Substitutions in a nanobody against bacterial RNAP delta factor

The target is bacterial RNAP delta factor, possibly a single domain of it: MKYLLFINFNSGLMHNRGYKTLRDVIESIKQLIDDEGLNVKKEKLLNICELKKHLNSQDDYFGQLSNGTWFHIQPQDVFKVIK

The starting nanobody, numbered sequentially along its chain: QVQLQESGGGLVQAGGSLRLSCKASGITGIINVVTWYRQAPGKERELVALILDSGNTQTVDSVKGRFTISRDNVQNTVYLEMNNLKPEDTAVYYCNAADYEERKSYWGQGTQVTVSS

Here is the predicted structure of the unmutated complex.
Amino acid sequence: MKYLLFINFNSGLMHNRGYKTLRDVIESIKQLIDDEGLNVKKEKLLNICELKKHLNSQDDYFGQLSNGTWFHIQPQDVFKVIK
Amino acid sequence: QVQLQESGGGLVQAGGSLRLSCKASGITGIINVVTWYRQAPGKERELVALILDSGNTQTVDSVKGRFTISRDNVQNTVYLEMNNLKPEDTAVYYCNAADYEERKSYWGQGTQVTVSS
Repeated sequence: MKYLLFINFNSGLMHNRGYKTLRDVIESIKQLIDDEGLNVKKEKLLNICELKKHLNSQDDYFGQLSNGTWFHIQPQDVFKVIK
Repeated sequence: QVQLQESGGGLVQAGGSLRLSCKASGITGIINVVTWYRQAPGKERELVALILDSGNTQTVDSVKGRFTISRDNVQNTVYLEMNNLKPEDTAVYYCNAADYEERKSYWGQGTQVTVSS
């Protein structure tokens, strides 16, 4: 799996899951938004190009939905290249 | 700036135990989750266990019942207690601390665990 997606709910529950592609991560976040009763069009999600640009700097991405739920994308194949 | 220091790794025979520590310094906010990862030679880094600021924990199935994650808030230290160690547990173990409000996570340098048969 190339990506971990962490979801931290306001209830204090946390889910995590591995994905092979960033597209699958985005679709999972869209499903989360829908399951939470939120509107995907009103949430400020980065598109795949913007997310890929952010993650290529080897930084994790953190986003927060309008209901306070956090999501966190961690690339797993981007281990620190010390060069 | 938050800094993490892993310790407690070493060489141990199969069936043995180790306790890893992840000590945090420079904390200025809330650390929402601390996660232990491991990476064996030639393999991808994998999640092992995590602990939330609430105290709730999760462990992956492959180590469930053998590894326990815990936290000492006075010492700002997260522990990974590893029991009944197996050669396949051989890896460099890393801790990661995520601060959601700062939108940052921090890595330790890693500690080597080697389990001989």

All structures and outcomes here are computed rather than measured, with each change's effect inferred from how a predicted interface is rated.

What happens when the starting nanobody, the first working design, takes Ala98 to Val, Arg103 to Ile and Ser105 to Lys in CDR3?

Result: Predicted binding is much weaker. Originally, Ala98 and Arg103 rest against target Phe62, Arg103 also bonds to its backbone and touches target Trp70, and Ser105 hydrogen-bonds to target Asp60. The mutant cannot be placed reliably, and no single substitution can be blamed.

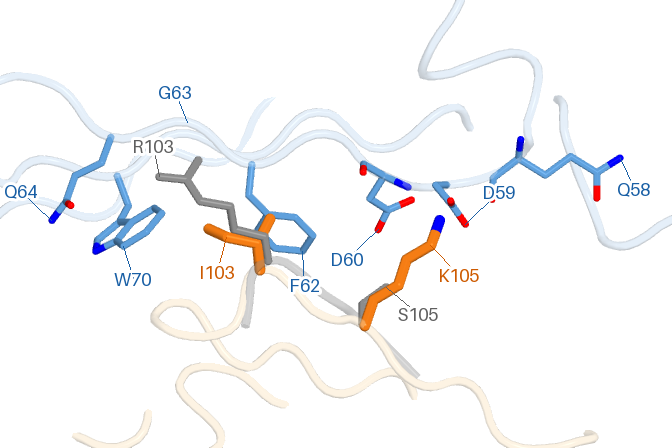
Ser105 to Lys and Arg103 to Ile on the earlier pose near target Asp60, Phe62 and Trp70, with old side chains gray, new ones orange and target residues blue. These views use one predicted model apiece and draw its polar contacts as dashes; some don't hold up in repeat predictions, and the text doesn't count them.

What does Asn56 to His do in CDR2?

Result: Predicted binding is about the same, and the working design stands. Asn56 only grazes target Gly12 and histidine makes no lasting contact, so there is probably little to lose.

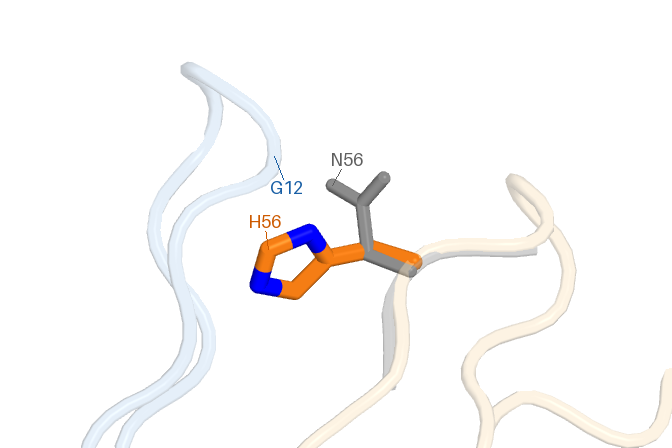
Asn56 to His beside target Gly12.

How does Ser105 to Glu fare alone?

Result: The calculation strongly disfavors it. Serine's hydrogen bond to target Asp60 gives way to an uncertain binding arrangement. The site may need a small hydroxyl group, and glutamate adds both length and a charge likely to repel the aspartate.

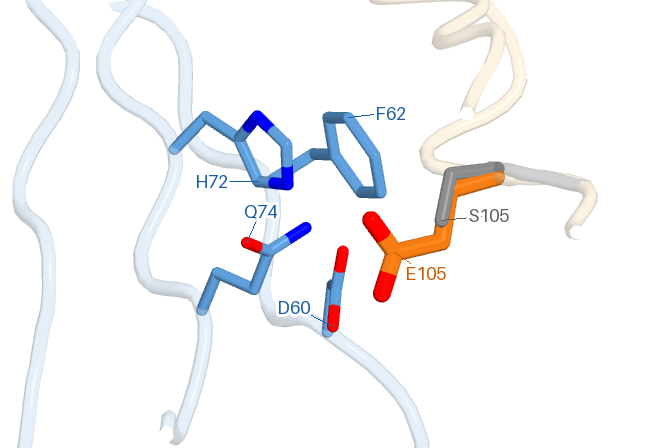
Ser105 to Glu on the earlier pose, near target Asp60, Phe62 and His72.

What about Asn56 to Gln, Lys104 to Ser and Ser105 to His together?

Result: This mutant underperforms badly in silico, with no dependable placement. Asn56 and Lys104 only brush target Gly12 and Phe62, respectively, so losing serine's bond to target Asp60 is the likeliest cause, though it is not isolated here.

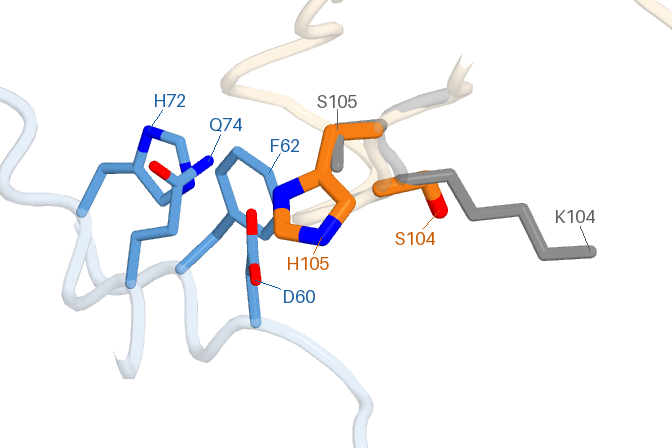
Ser105 to His and Lys104 to Ser on the earlier pose, near target Asp60 and Phe62.

What follows from Leu52 to Ser, Arg103 to Phe and Ser105 to Asn?

Result: The mutant is expected to be a weaker binder. It replaces the CDR2 leucine lying against target Met14, along with the residues that hydrogen-bond to target Phe62 and Asp60. Its position is too uncertain to show what the replacements do.

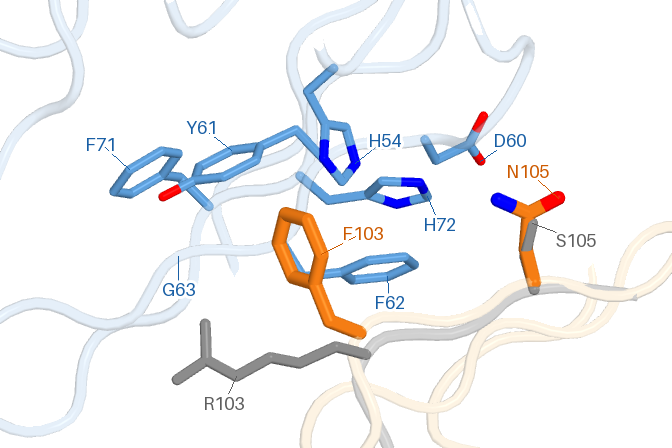
Arg103 to Phe and Ser105 to Asn on the earlier pose, near target Asp60 and Phe62.

How does the design respond to Tyr100 to Val in CDR3?

Result: Predicted binding is far weaker. Tyrosine lies against target Asn8, Phe62 and Trp70, whereas the valine mutant finds no convincing fit. A short, branched side chain probably cannot span this largely aromatic patch.

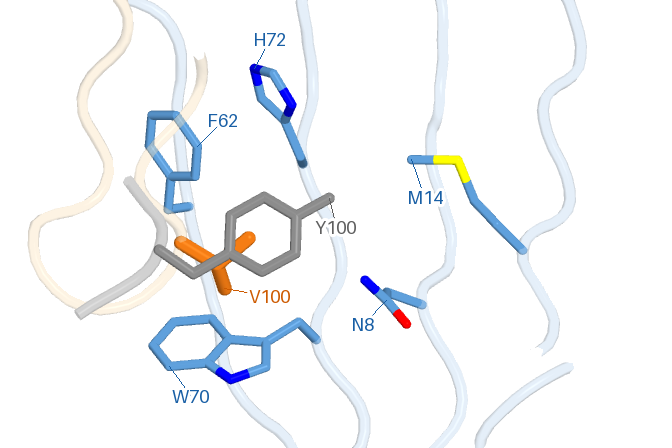
Tyr100 to Val on the earlier pose, near target Asn8, Phe62 and Trp70.

What if Leu52 to Lys comes with Asn96 to Ile and Glu101 to Tyr?

Result: The calculation disfavors the combination. The nanobody sits differently: where Leu52 touched target Met14, Lys52 forms a salt bridge with target Asp60 and leans on Phe62. In CDR3, Asn96 and Glu101 only skimmed target Gln74 and Trp70, and their replacements hold no steady contact. A new salt bridge need not improve the whole interface.

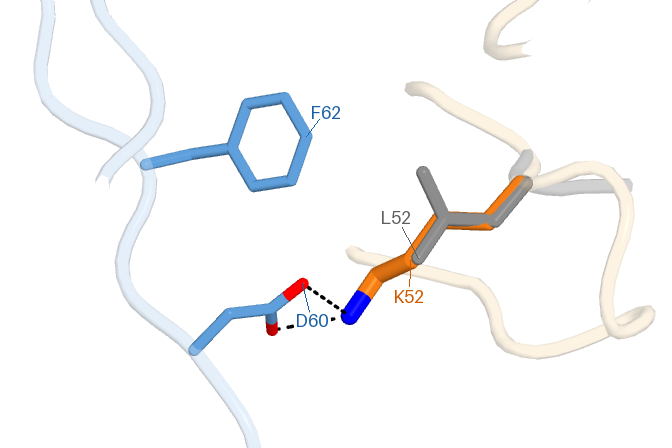
Leu52 to Lys near target Asp60 and Phe62, with the earlier binder laid onto the new pose.

What does Leu52 to Asn do alone?

Result: Predicted binding is stronger, and this becomes the working design. Asparagine keeps the contact with target Met14 and adds a hydrogen bond to the backbone of target Gly12, which leucine's side chain cannot make. Binder Asn56 now bonds to that backbone too, and Arg103 forms a salt bridge with target Glu43. These gains apparently outweigh the loss of binder Val33's packing against Met14, Tyr37's packing against target Gln74 and Glu44's bond to target Met1.

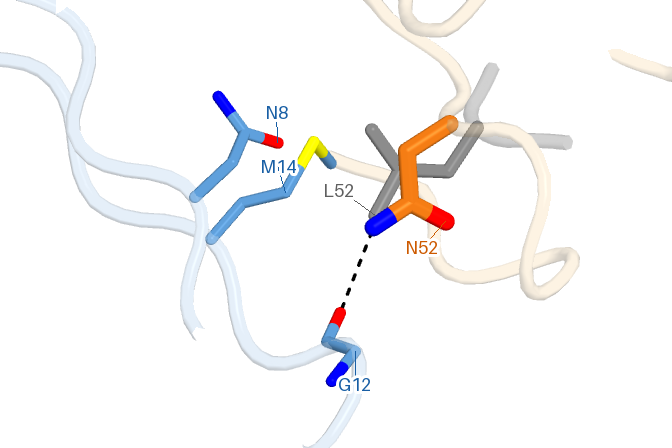
Leu52 to Asn among target Asn8, Gly12 and Met14.

How do Val33 to Gln, Gln58 to Asn and Tyr100 to Trp, one in each CDR, fare together?

Result: The mutant outperforms the working design in silico and replaces it. Val33 hardly reached target Asn8, while the longer Gln33 hydrogen-bonds to it and touches target Phe6. Asn58 retains packing with target Met14 and a bond to target Asn16, but drops the bond to Met14's backbone. Trp100 covers the same patch as tyrosine, without its hydrogen bond to Asn8. Binder Glu101 also gains a salt bridge to target Lys42, and Trp107 meets target Ile82. Credit belongs to the set as a whole.

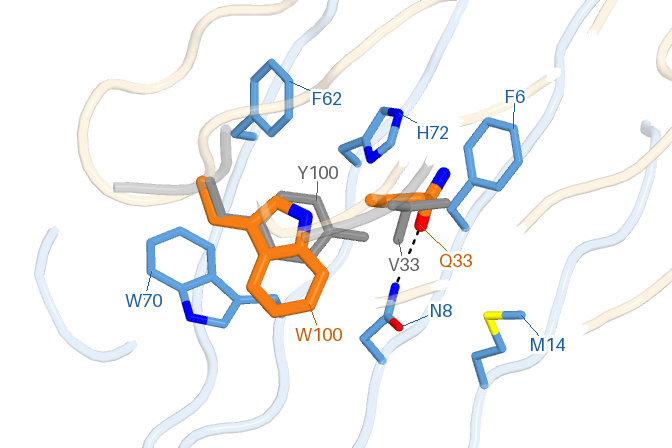
Tyr100 to Trp and Val33 to Gln near target Phe6, Asn8, Phe62 and Trp70.

What is the effect of Gln33 to Tyr?

Result: A much weaker binder is expected. Tyrosine still touches target Phe6 and both packs against and hydrogen-bonds to target His72, but gives up the bond to target Asn8. The salt bridges to target Lys42 and Glu43 also disappear. Glutamine's flexible amide may suit this spot better than a bulky ring.

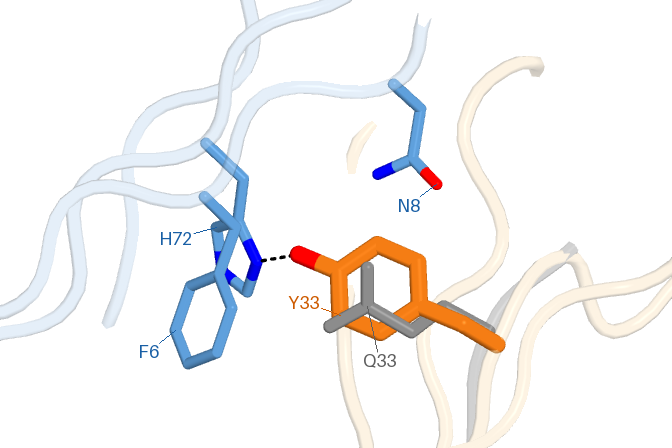
Gln33 to Tyr beside target Phe6, Asn8 and His72.

What comes of Ile51 to Leu, Asn56 to Pro and Tyr106 to Asp?

Result: They are heavily disfavored by the calculation. Positions 51 and 106 have little or no target contact before or after. Pro56 cannot donate asparagine's hydrogen bond to target Gly12, and binder Asn52 and Asn58 lose their bonds to target Gly12 and Asn16. The bridge to target Lys42 goes too. Proline may distort CDR2, although its effect is not isolated.

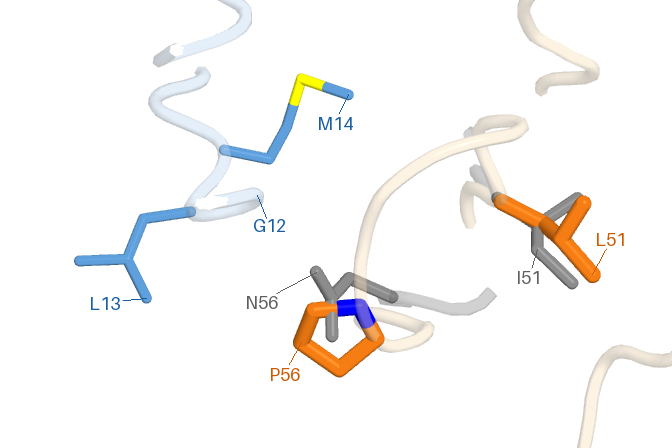
Asn56 to Pro and Ile51 to Leu along target Gly12, Leu13 and Met14.

What happens with Gln33 to Arg, Trp100 to Phe and Arg103 to Asp?

Result: Predicted binding is far weaker. Gln33's bond to target Asn8, Trp100's broad packing and Arg103's salt bridge to target Glu43 give way to a complex that cannot be modelled with confidence. Aspartate may repel Glu43, and the smaller ring may cover less surface, but the three effects cannot be separated.

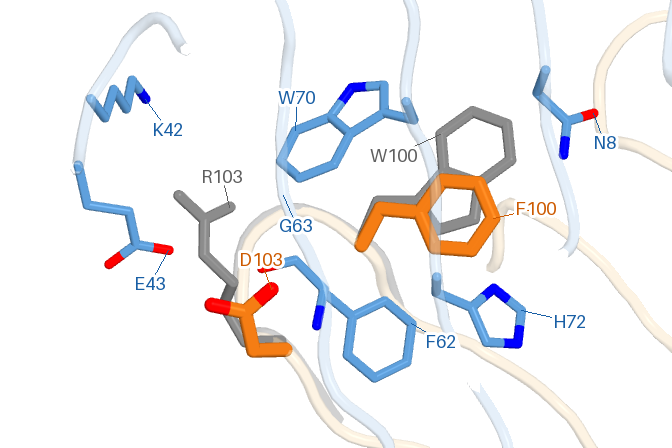
Arg103 to Asp and Trp100 to Phe on the earlier pose, near target Glu43, Phe62 and Trp70.

How does Asn58 to Val compare?

Result: The calculation shows little preference, so Asn58 stays. Valine keeps the packing against target Met14 but cannot hydrogen-bond to target Asn16. Binder Arg45's bond to target Pro75 and Glu101's bridge to target Lys42 also lapse, suggesting that these polar contacts are dispensable here.

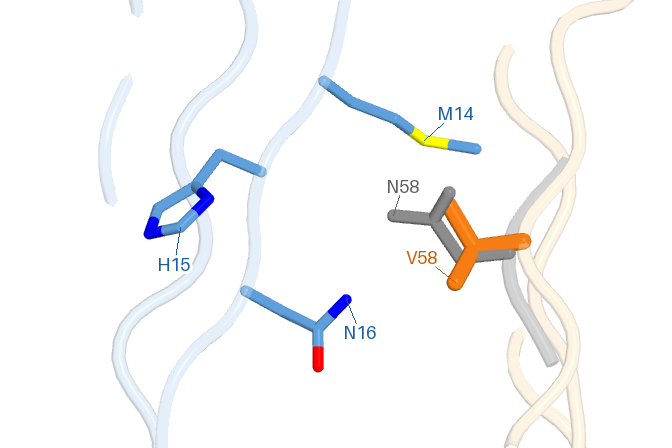
Asn58 to Val beside target Met14, His15 and Asn16.

What about Ser54 to Arg, Asn58 to Glu and Ser105 to Asp?

Result: The mutant underperforms by a wide margin in silico, and its placement is unreliable. Ser54 only grazes target Gly12, and position 58 has tolerated valine. Replacing Ser105's hydrogen bond with a negative charge beside target Asp60 is therefore a plausible cause, though the other new charges may contribute.

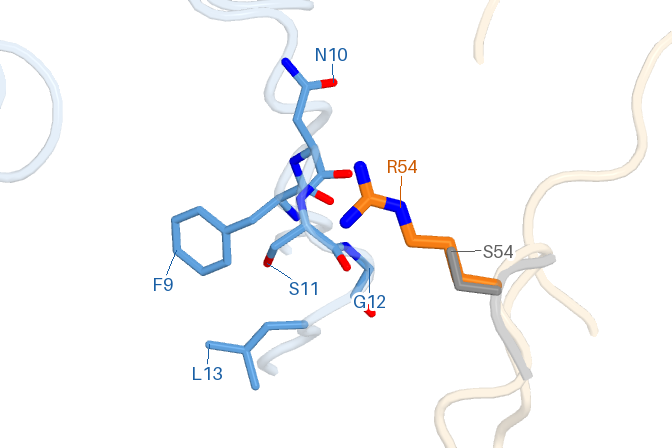
Ser54 to Arg on the earlier pose, near target Asn10, Ser11 and Gly12.

What does Arg103 to Lys do?

Result: It is favored by the calculation and joins the working design. Arginine bridges to target Glu43 and lies against target Phe62 and Trp70, while lysine keeps only the Phe62 contact. The binder also loses Gln33's contact with target Phe6, Glu101's with target Lys42 and Trp107's with target Ile82. The positive charge is preserved, but the contacts do not explain the gain.

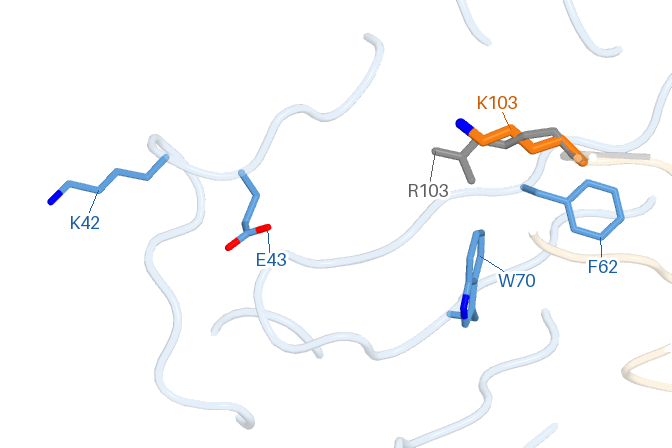
Arg103 to Lys near target Lys42, Glu43, Phe62 and Trp70.

How do Gln33 to Val, Leu50 to Ile and Lys103 to Asn fare?

Result: The mutant is expected to be a much weaker binder, and the working design stands. Valine cannot form glutamine's bond to target Asn8, isoleucine may disturb CDR2 Leu50's fit against target Phe6 and Met14, and asparagine may not reach target Phe62 as lysine does. With no trustworthy structure, these remain possibilities.

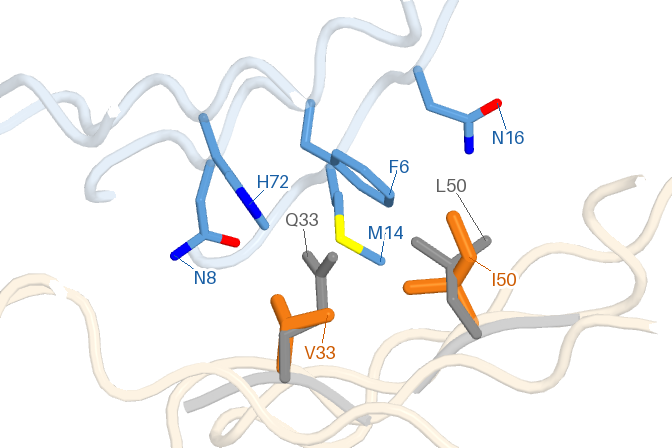
Leu50 to Ile and Gln33 to Val on the earlier pose, near target Phe6, Asn8 and Met14.

The best design overall carries Val33 to Gln, Leu52 to Asn, Gln58 to Asn, Tyr100 to Trp and Arg103 to Lys. Its interface is confidently modelled, and its predicted binding is far stronger than the starting nanobody's.

Its sequence: QVQLQESGGGLVQAGGSLRLSCKASGITGIINQVTWYRQAPGKERELVALINDSGNTNTVDSVKGRFTISRDNVQNTVYLEMNNLKPEDTAVYYCNAADWEEKKSYWGQGTQVTVSS

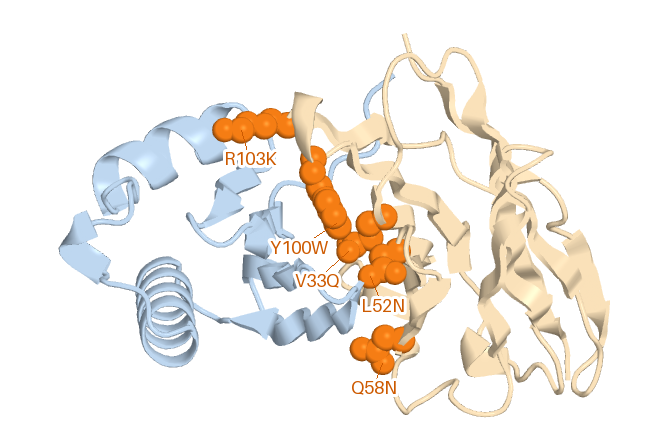
The final complex, with the target pale blue, the binder pale orange and side chains that differ from the start as orange spheres.

What does this target want from a binder? In CDR3, the predictions favor a large aromatic residue at 100, tyrosine or tryptophan, over target Asn8, Phe62 and Trp70. They also favor serine at 105 facing target Asp60, since every mutant replacing it fares worse, though only glutamate is tested alone. At 103, beside Phe62, lysine is preferred to arginine.

In the other loops, they favor amides: Asn52, which bonds to target Asn8 and Gly12 while touching Met14, and probably Gln33, which also bonds to Asn8. Binder Asn56 adds a bond to Gly12, Leu50 covers target Phe6 and Met14, and position 58 accepts asparagine or valine. Framework Tyr37, Arg45, Leu47 and Trp107 complete the modelled interface but are never varied.

The predictions argue against a negative charge at 105, a small side chain such as valine at 100 and a bulky ring at 33. Less certainly, because they appear only in combinations, proline at 56 and aspartate at 103 are also disfavored.